Student: How does a binder grip a site that mixes exposed strand backbone, small nonpolar side chains and helices rich in glutamate?

Tutor: It has to satisfy polar groups as it displaces their water, while covering the greasy surfaces between them. Our target is a DUF2007 domain-containing protein from Verrucomicrobiota, and the binder is a nanobody. All structures and binding changes here are computational predictions, not observations.

Student: The target sequence is MITVAECANVDEALMIKSMLAGSGIEALVPDEFTAQNAPPYLFAGRGVRVQVNEDDAQNAREIIASLEIEES

The starting nanobody, our first baseline, is QVQLVETGGGLVQTGGSLRLSCKASGRTSDLATVGWFRQAPGKERDFVAKIAVANGRATYADSVKGRFTISRDNASNMVYLLMNNLKPEDTAVYYCAASETESSSWRLPEAYQYWGQGTQVTVSS

Numbering runs sequentially along each chain. What do R57Q, T101D and S104Y do to the nanobody?

Tutor: The design ranks worse. Originally, its Arg57 in CDR2 hydrogen-bonds to the target's helix backbone, while in CDR3, Thr101 lies against target Thr3 and Val4, and Ser104 bonds to target Glu6 and Ala8. The variant has no reliable pose, so the cause is unclear.

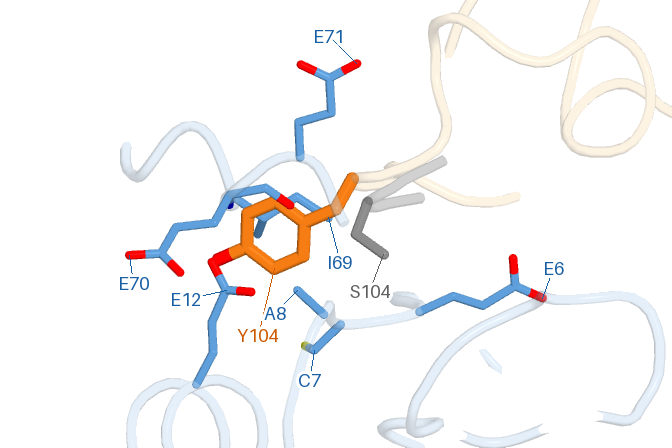
S104Y overlaid on the earlier pose near Glu6, Cys7 and Ala8, with the old side chain gray, the new orange and target residues blue. Dashes in these pictures mark polar contacts in a single prediction; the discussion ignores those that don't recur across predictions.

Student: What about N55D, S103G and S104T?

Tutor: The predicted effect is negative, with no trustworthy pose. The binder's Asn55 touched target Ala65, and its Ser103 hydrogen-bonded to target Glu6. Glycine cannot keep that side-chain bond, but no mutation is isolated.

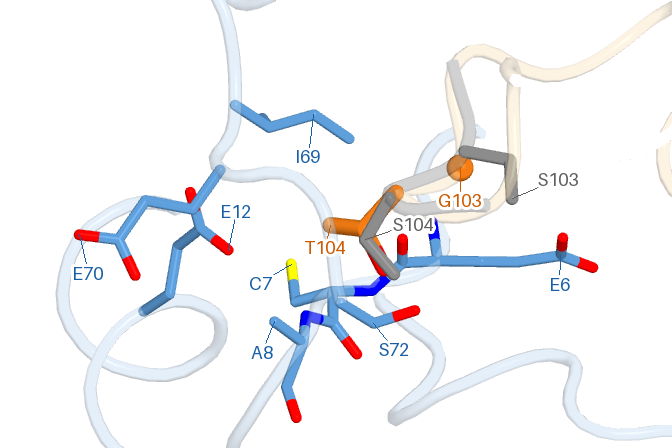
S104T and S103G overlaid on the earlier pose near target Glu6, Cys7 and Ala8.

Student: And R57H with A111Y?

Tutor: This is a poorer predicted binder, its placement uncertain. Histidine may not reach the target backbone at Ala65 and Ser66 as arginine does. The binder's Ala111 had no steady contact to lose.

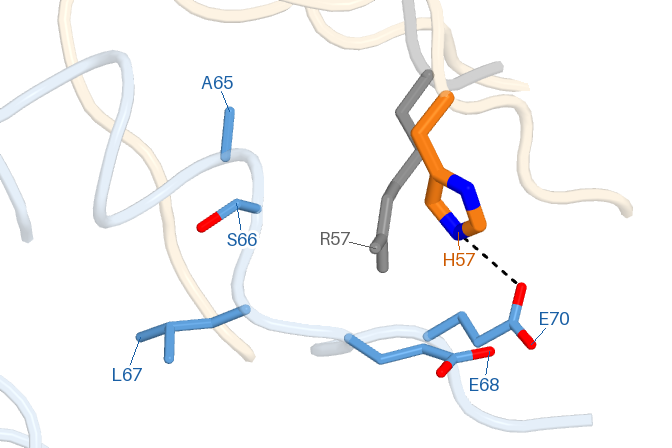
R57H near target Ala65, Ser66 and Glu68.

Student: What does A52L do?

Tutor: It is expected to enhance affinity and becomes the baseline. In CDR2, alanine only grazed target Ala65, whereas leucine rests against it, plausibly filling a nonpolar gap. The binder's Thr101 also gains a hydrogen bond to target Thr3's backbone.

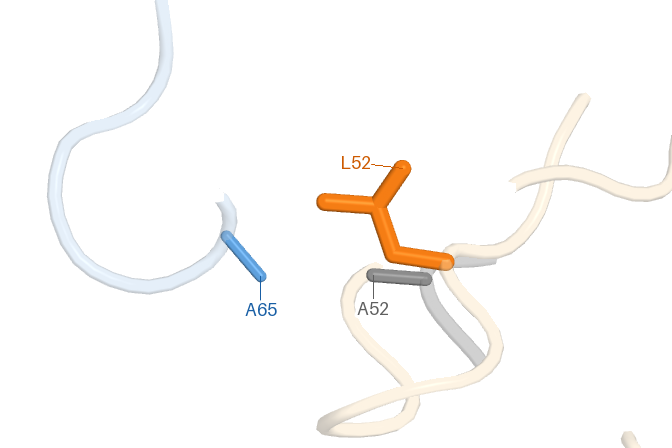
A52L beside target Ala65.

Student: How does R57Y fare?

Tutor: It ranks far worse. In this baseline, the binder's Arg57 forms a salt bridge with target Glu68, which neutral tyrosine cannot replace. That may be the cost, though no dependable pose emerges.

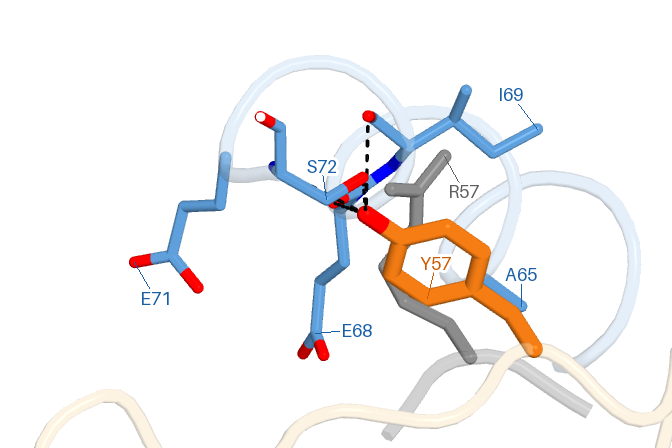
R57Y near target Glu68, Ile69 and Ser72.

Student: And E102L?

Tutor: It is predicted to bind worse. The binder's Glu102 pairs backbone to backbone with target Val4 and Glu6 and touches target Ile64 and Ile69. Leucine looks suited to those neighbours, so the contacts don't explain it, and its pose is unresolved.

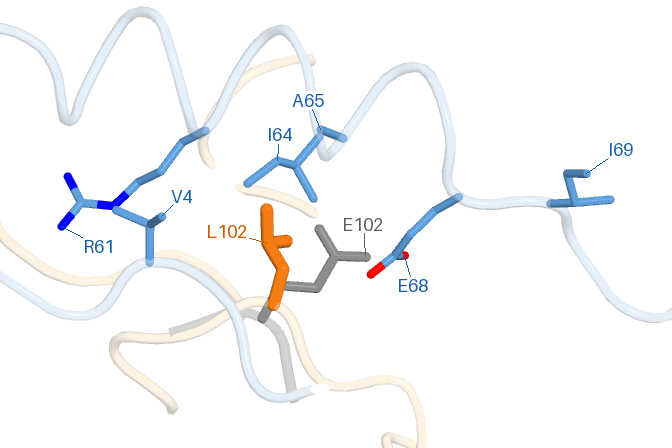
E102L near target Val4, Ile64 and Ile69.

Student: What about A32Y, R57Y and E102Y together?

Tutor: This design is predicted to bind far better and becomes the baseline. The pose shifts. In CDR1, Ala32 touched only target Arg61; Tyr32 lies along that helix, hydrogen-bonding to target Glu68 and Ala65's backbone. The binder's Tyr102 keeps the strand pairing, nestles among target Ala5, Ile16 and Ile64, and hydrogen-bonds to target Glu12. Tyrosine offers both a nonpolar ring and a polar tip.

The binder's Tyr57 meets target Ile69 and Ser72, while its Lys50 takes over the salt bridge to target Glu68. That may be why R57Y is tolerated here, but the credit belongs to the combination.

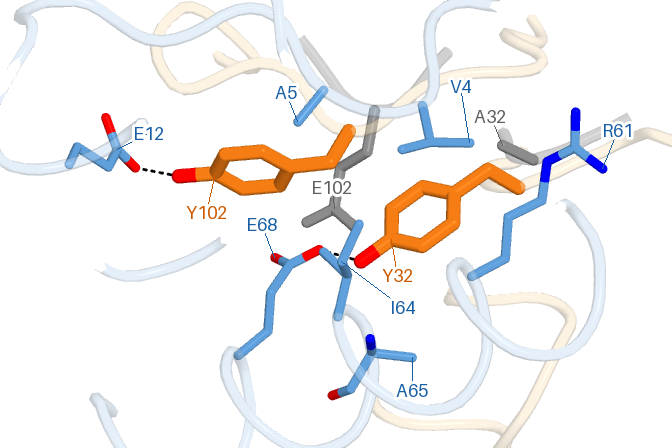
E102Y and A32Y near target Glu12, Ile64, Ala65 and Glu68.

Student: What comes of D30Q and S103Y?

Tutor: Predicted affinity is about unchanged, so the baseline stays. The binder's Asp30 hydrogen-bonded to target Gln58 and formed a salt bridge with target Arg61; glutamine merely brushes them. Its Tyr103 makes fuller contact with target Glu6 than serine did, perhaps compensating.

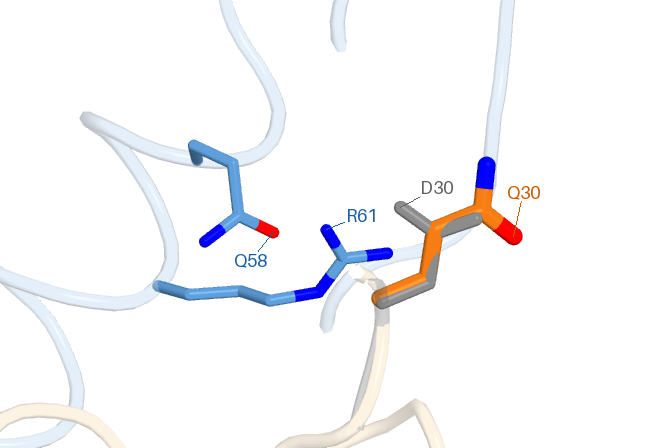
D30Q near target Gln58 and Arg61.

Student: And D30Y, S104I and E110L?

Tutor: They are expected to reduce affinity sharply. The binder's Tyr30 trades the salt bridge for a hydrogen bond to target Glu54. Its Ile104 lacks serine's hydroxyl and loses the bond to target Ala8's backbone, while its Leu110 only skims target Gly45.

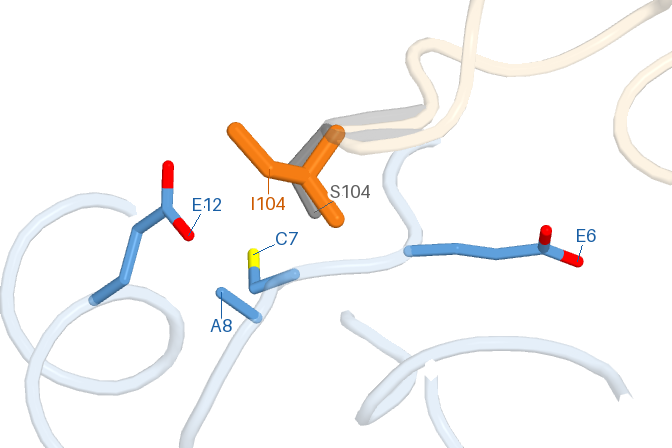
S104I near target Cys7, Ala8 and Glu12.

Student: What does L52F do?

Tutor: The predicted effect is strongly negative, without a credible pose. Leucine fits against target Ala65 and Glu68. Since it outranks both alanine and phenylalanine, the space probably suits a medium-sized side chain.

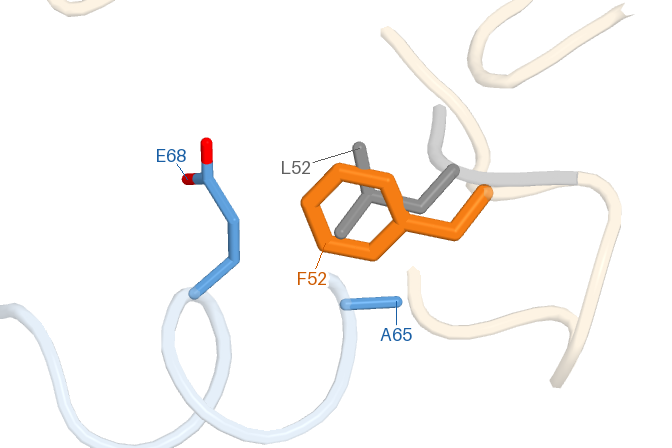
L52F beside target Ala65 and Glu68.

Student: How about Y32A, T101F and S105R?

Tutor: The design ranks far worse. The binder's Phe101 adds contact with target Glu6, and its Arg105 reaches target Gly45. But its Ala32 gives up tyrosine's hold on the helix, and the Lys50 salt bridge disappears, losses that may outweigh those gains.

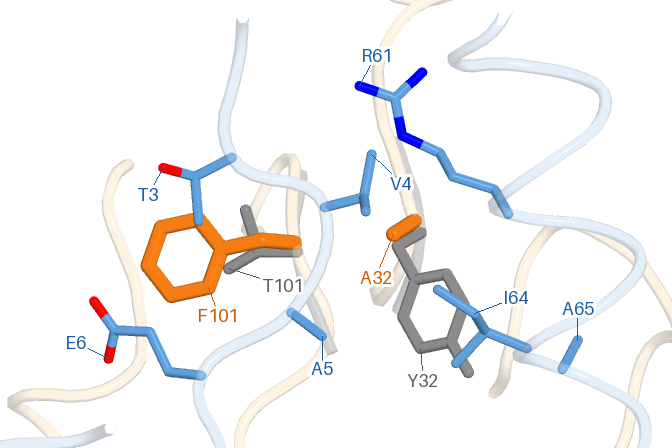
T101F and Y32A near target Val4, Glu6, Arg61 and Ala65.

Student: And T101Y with S103T?

Tutor: It is a poorer predicted binder. Both new side chains hydrogen-bond to target Glu6, and tyrosine covers more strand than threonine did, though the binder's Ser104 loses touch with target Cys7. These contacts don't clearly explain the drop.

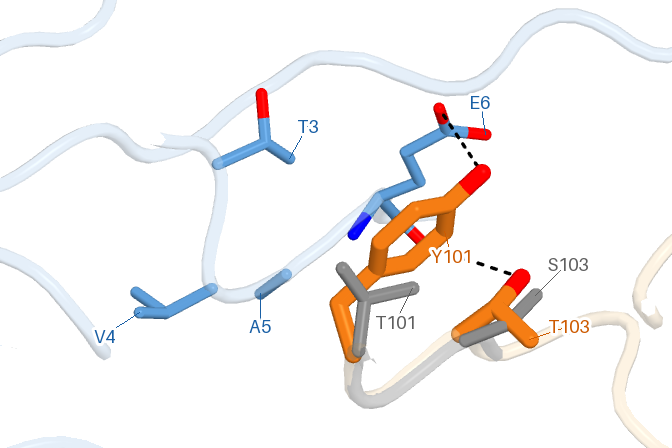
T101Y and S103T along target Thr3 to Glu6.

Student: What about T101H and S105I?

Tutor: The pair ranks better and is carried forward. The binder's His101 keeps threonine's contacts with target Thr3 and Val4 and adds Glu6. Its Ile105 meets target Tyr41, where serine had no steady partner. Covering that ring may help, but neither mutation is tested alone.

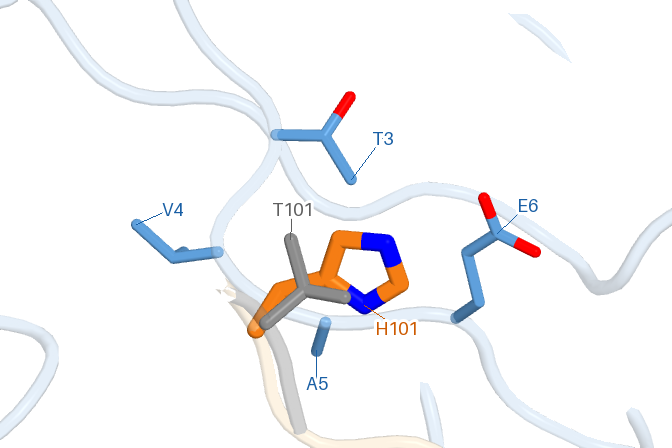
T101H along target Thr3 to Glu6.

Student: And Y32P with Y57F?

Tutor: This design is predicted to bind much worse, with no convincing pose. Proline removes the ring lying along the target helix and constrains CDR1. Phenylalanine lacks the hydroxyl that bonded to target Ser72. Either could matter.

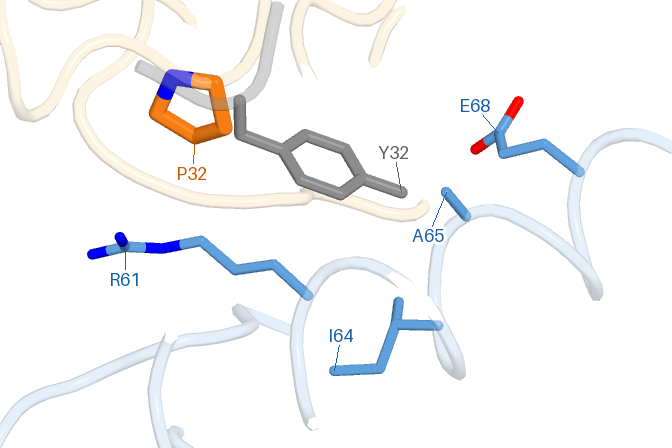
Y32P near target Arg61, Ile64, Ala65 and Glu68.

Student: What do L31F and Y102E do?

Tutor: They are expected to reduce affinity greatly. Binder position 31 makes no steady contact either way. The binder's Glu102 keeps the strand pairing but loses target Glu12 and Ile16, and sits near target Glu68, suggesting charge repulsion. Its Tyr32 also lets go of that glutamate.

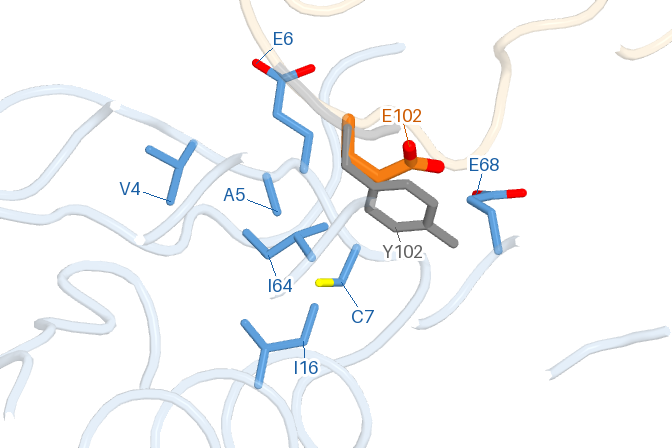
Y102E near target Ile16, Ile64 and Glu68.

Student: How do K50N and S104R fare?

Tutor: The predicted effect is strongly negative. The binder's Asn50 loses lysine's salt bridge to target Glu68. Its Arg104 loses serine's hydrogen bonds to target Ala8 and Glu12, and forms no salt bridge despite the nearby acid.

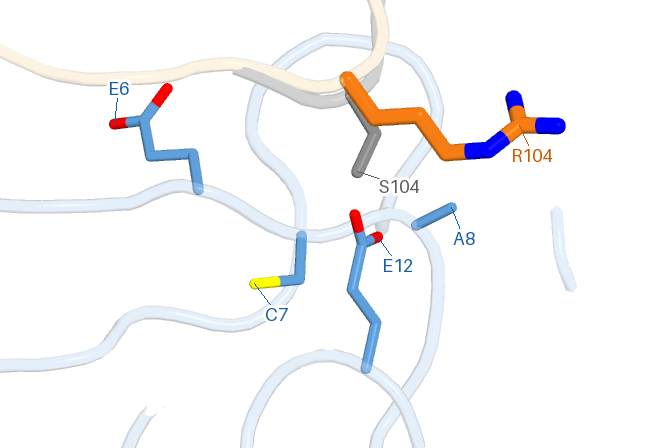
S104R near target Glu6, Ala8 and Glu12.

Student: And S104I alone?

Tutor: It ranks far worse. Isoleucine keeps the backbone pairing with target Glu6 and still touches target Cys7 and Ala8, but serine's side-chain bonds vanish. The binder's Tyr102 also loses its bond to target Glu12. A small hydroxyl seems to fit this polar corner.

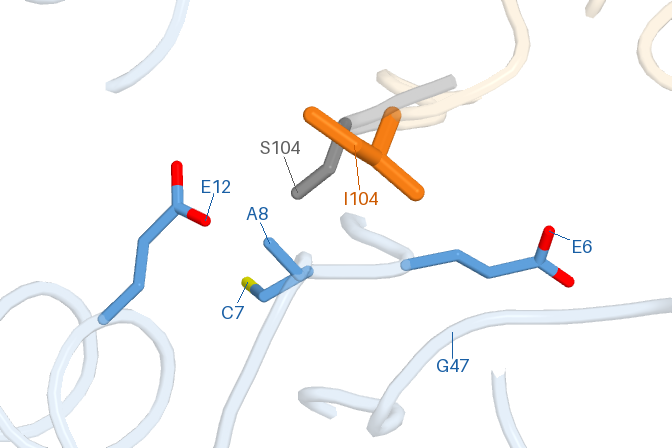
S104I near target Cys7, Ala8, Glu12 and Gly47.

Student: What about Y102F with S104G?

Tutor: The design is predicted to bind worse. The binder's Phe102 keeps tyrosine's neighbours, and its Gly104 retains only the backbone pairing. Neither hydrogen-bonds to target Glu12, suggesting that the ring alone cannot make up for the missing hydroxyls.

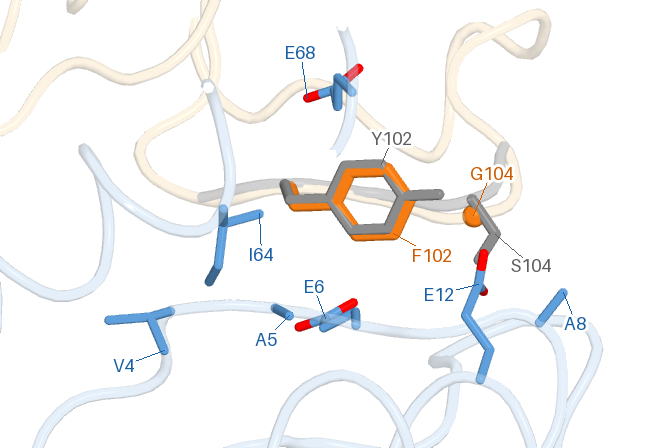
Y102F and S104G near target Ala8, Glu12 and Ile64.

Student: Which design is best overall?

Tutor: The one carrying A32Y, A52L, R57Y, T101H, E102Y and S105I. It ranks far better than the start, with a confidently predicted interface.

Its sequence is QVQLVETGGGLVQTGGSLRLSCKASGRTSDLYTVGWFRQAPGKERDFVAKILVANGYATYADSVKGRFTISRDNASNMVYLLMNNLKPEDTAVYYCAASEHYSSIWRLPEAYQYWGQGTQVTVSS

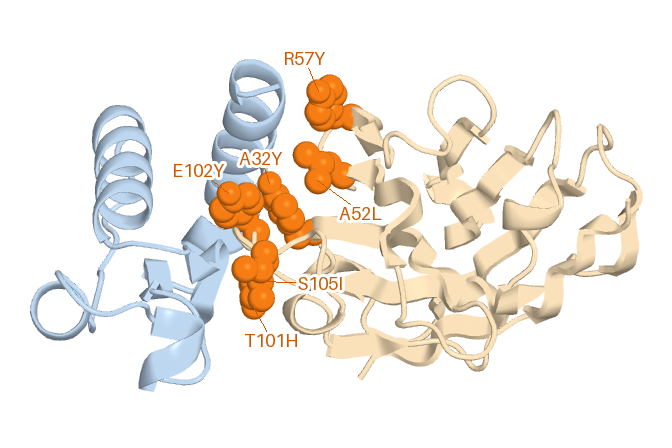
The final complex, with the target pale blue, the binder pale orange and side chains that differ from the start as orange spheres.

Student: So what does this target want?

Tutor: The predictions favor CDR3 backbone pairing with target Val4 and Glu6, with the binder's Tyr102 covering nonpolar surface and joining its Ser104 in hydrogen-bonding to target Glu12. Along the target helix, they favor the binder's Tyr32, a medium nonpolar Leu52, and Lys50 opposite target Glu68. Tyr57 is favored only in combination, and His101 and Ile105 as a pair, while Asp30 appears replaceable.

They disfavor bulk or a lost hydroxyl at binder position 104, phenylalanine at 52, and designs that strip the ring from 32 or return an acid to 102, near target Glu68.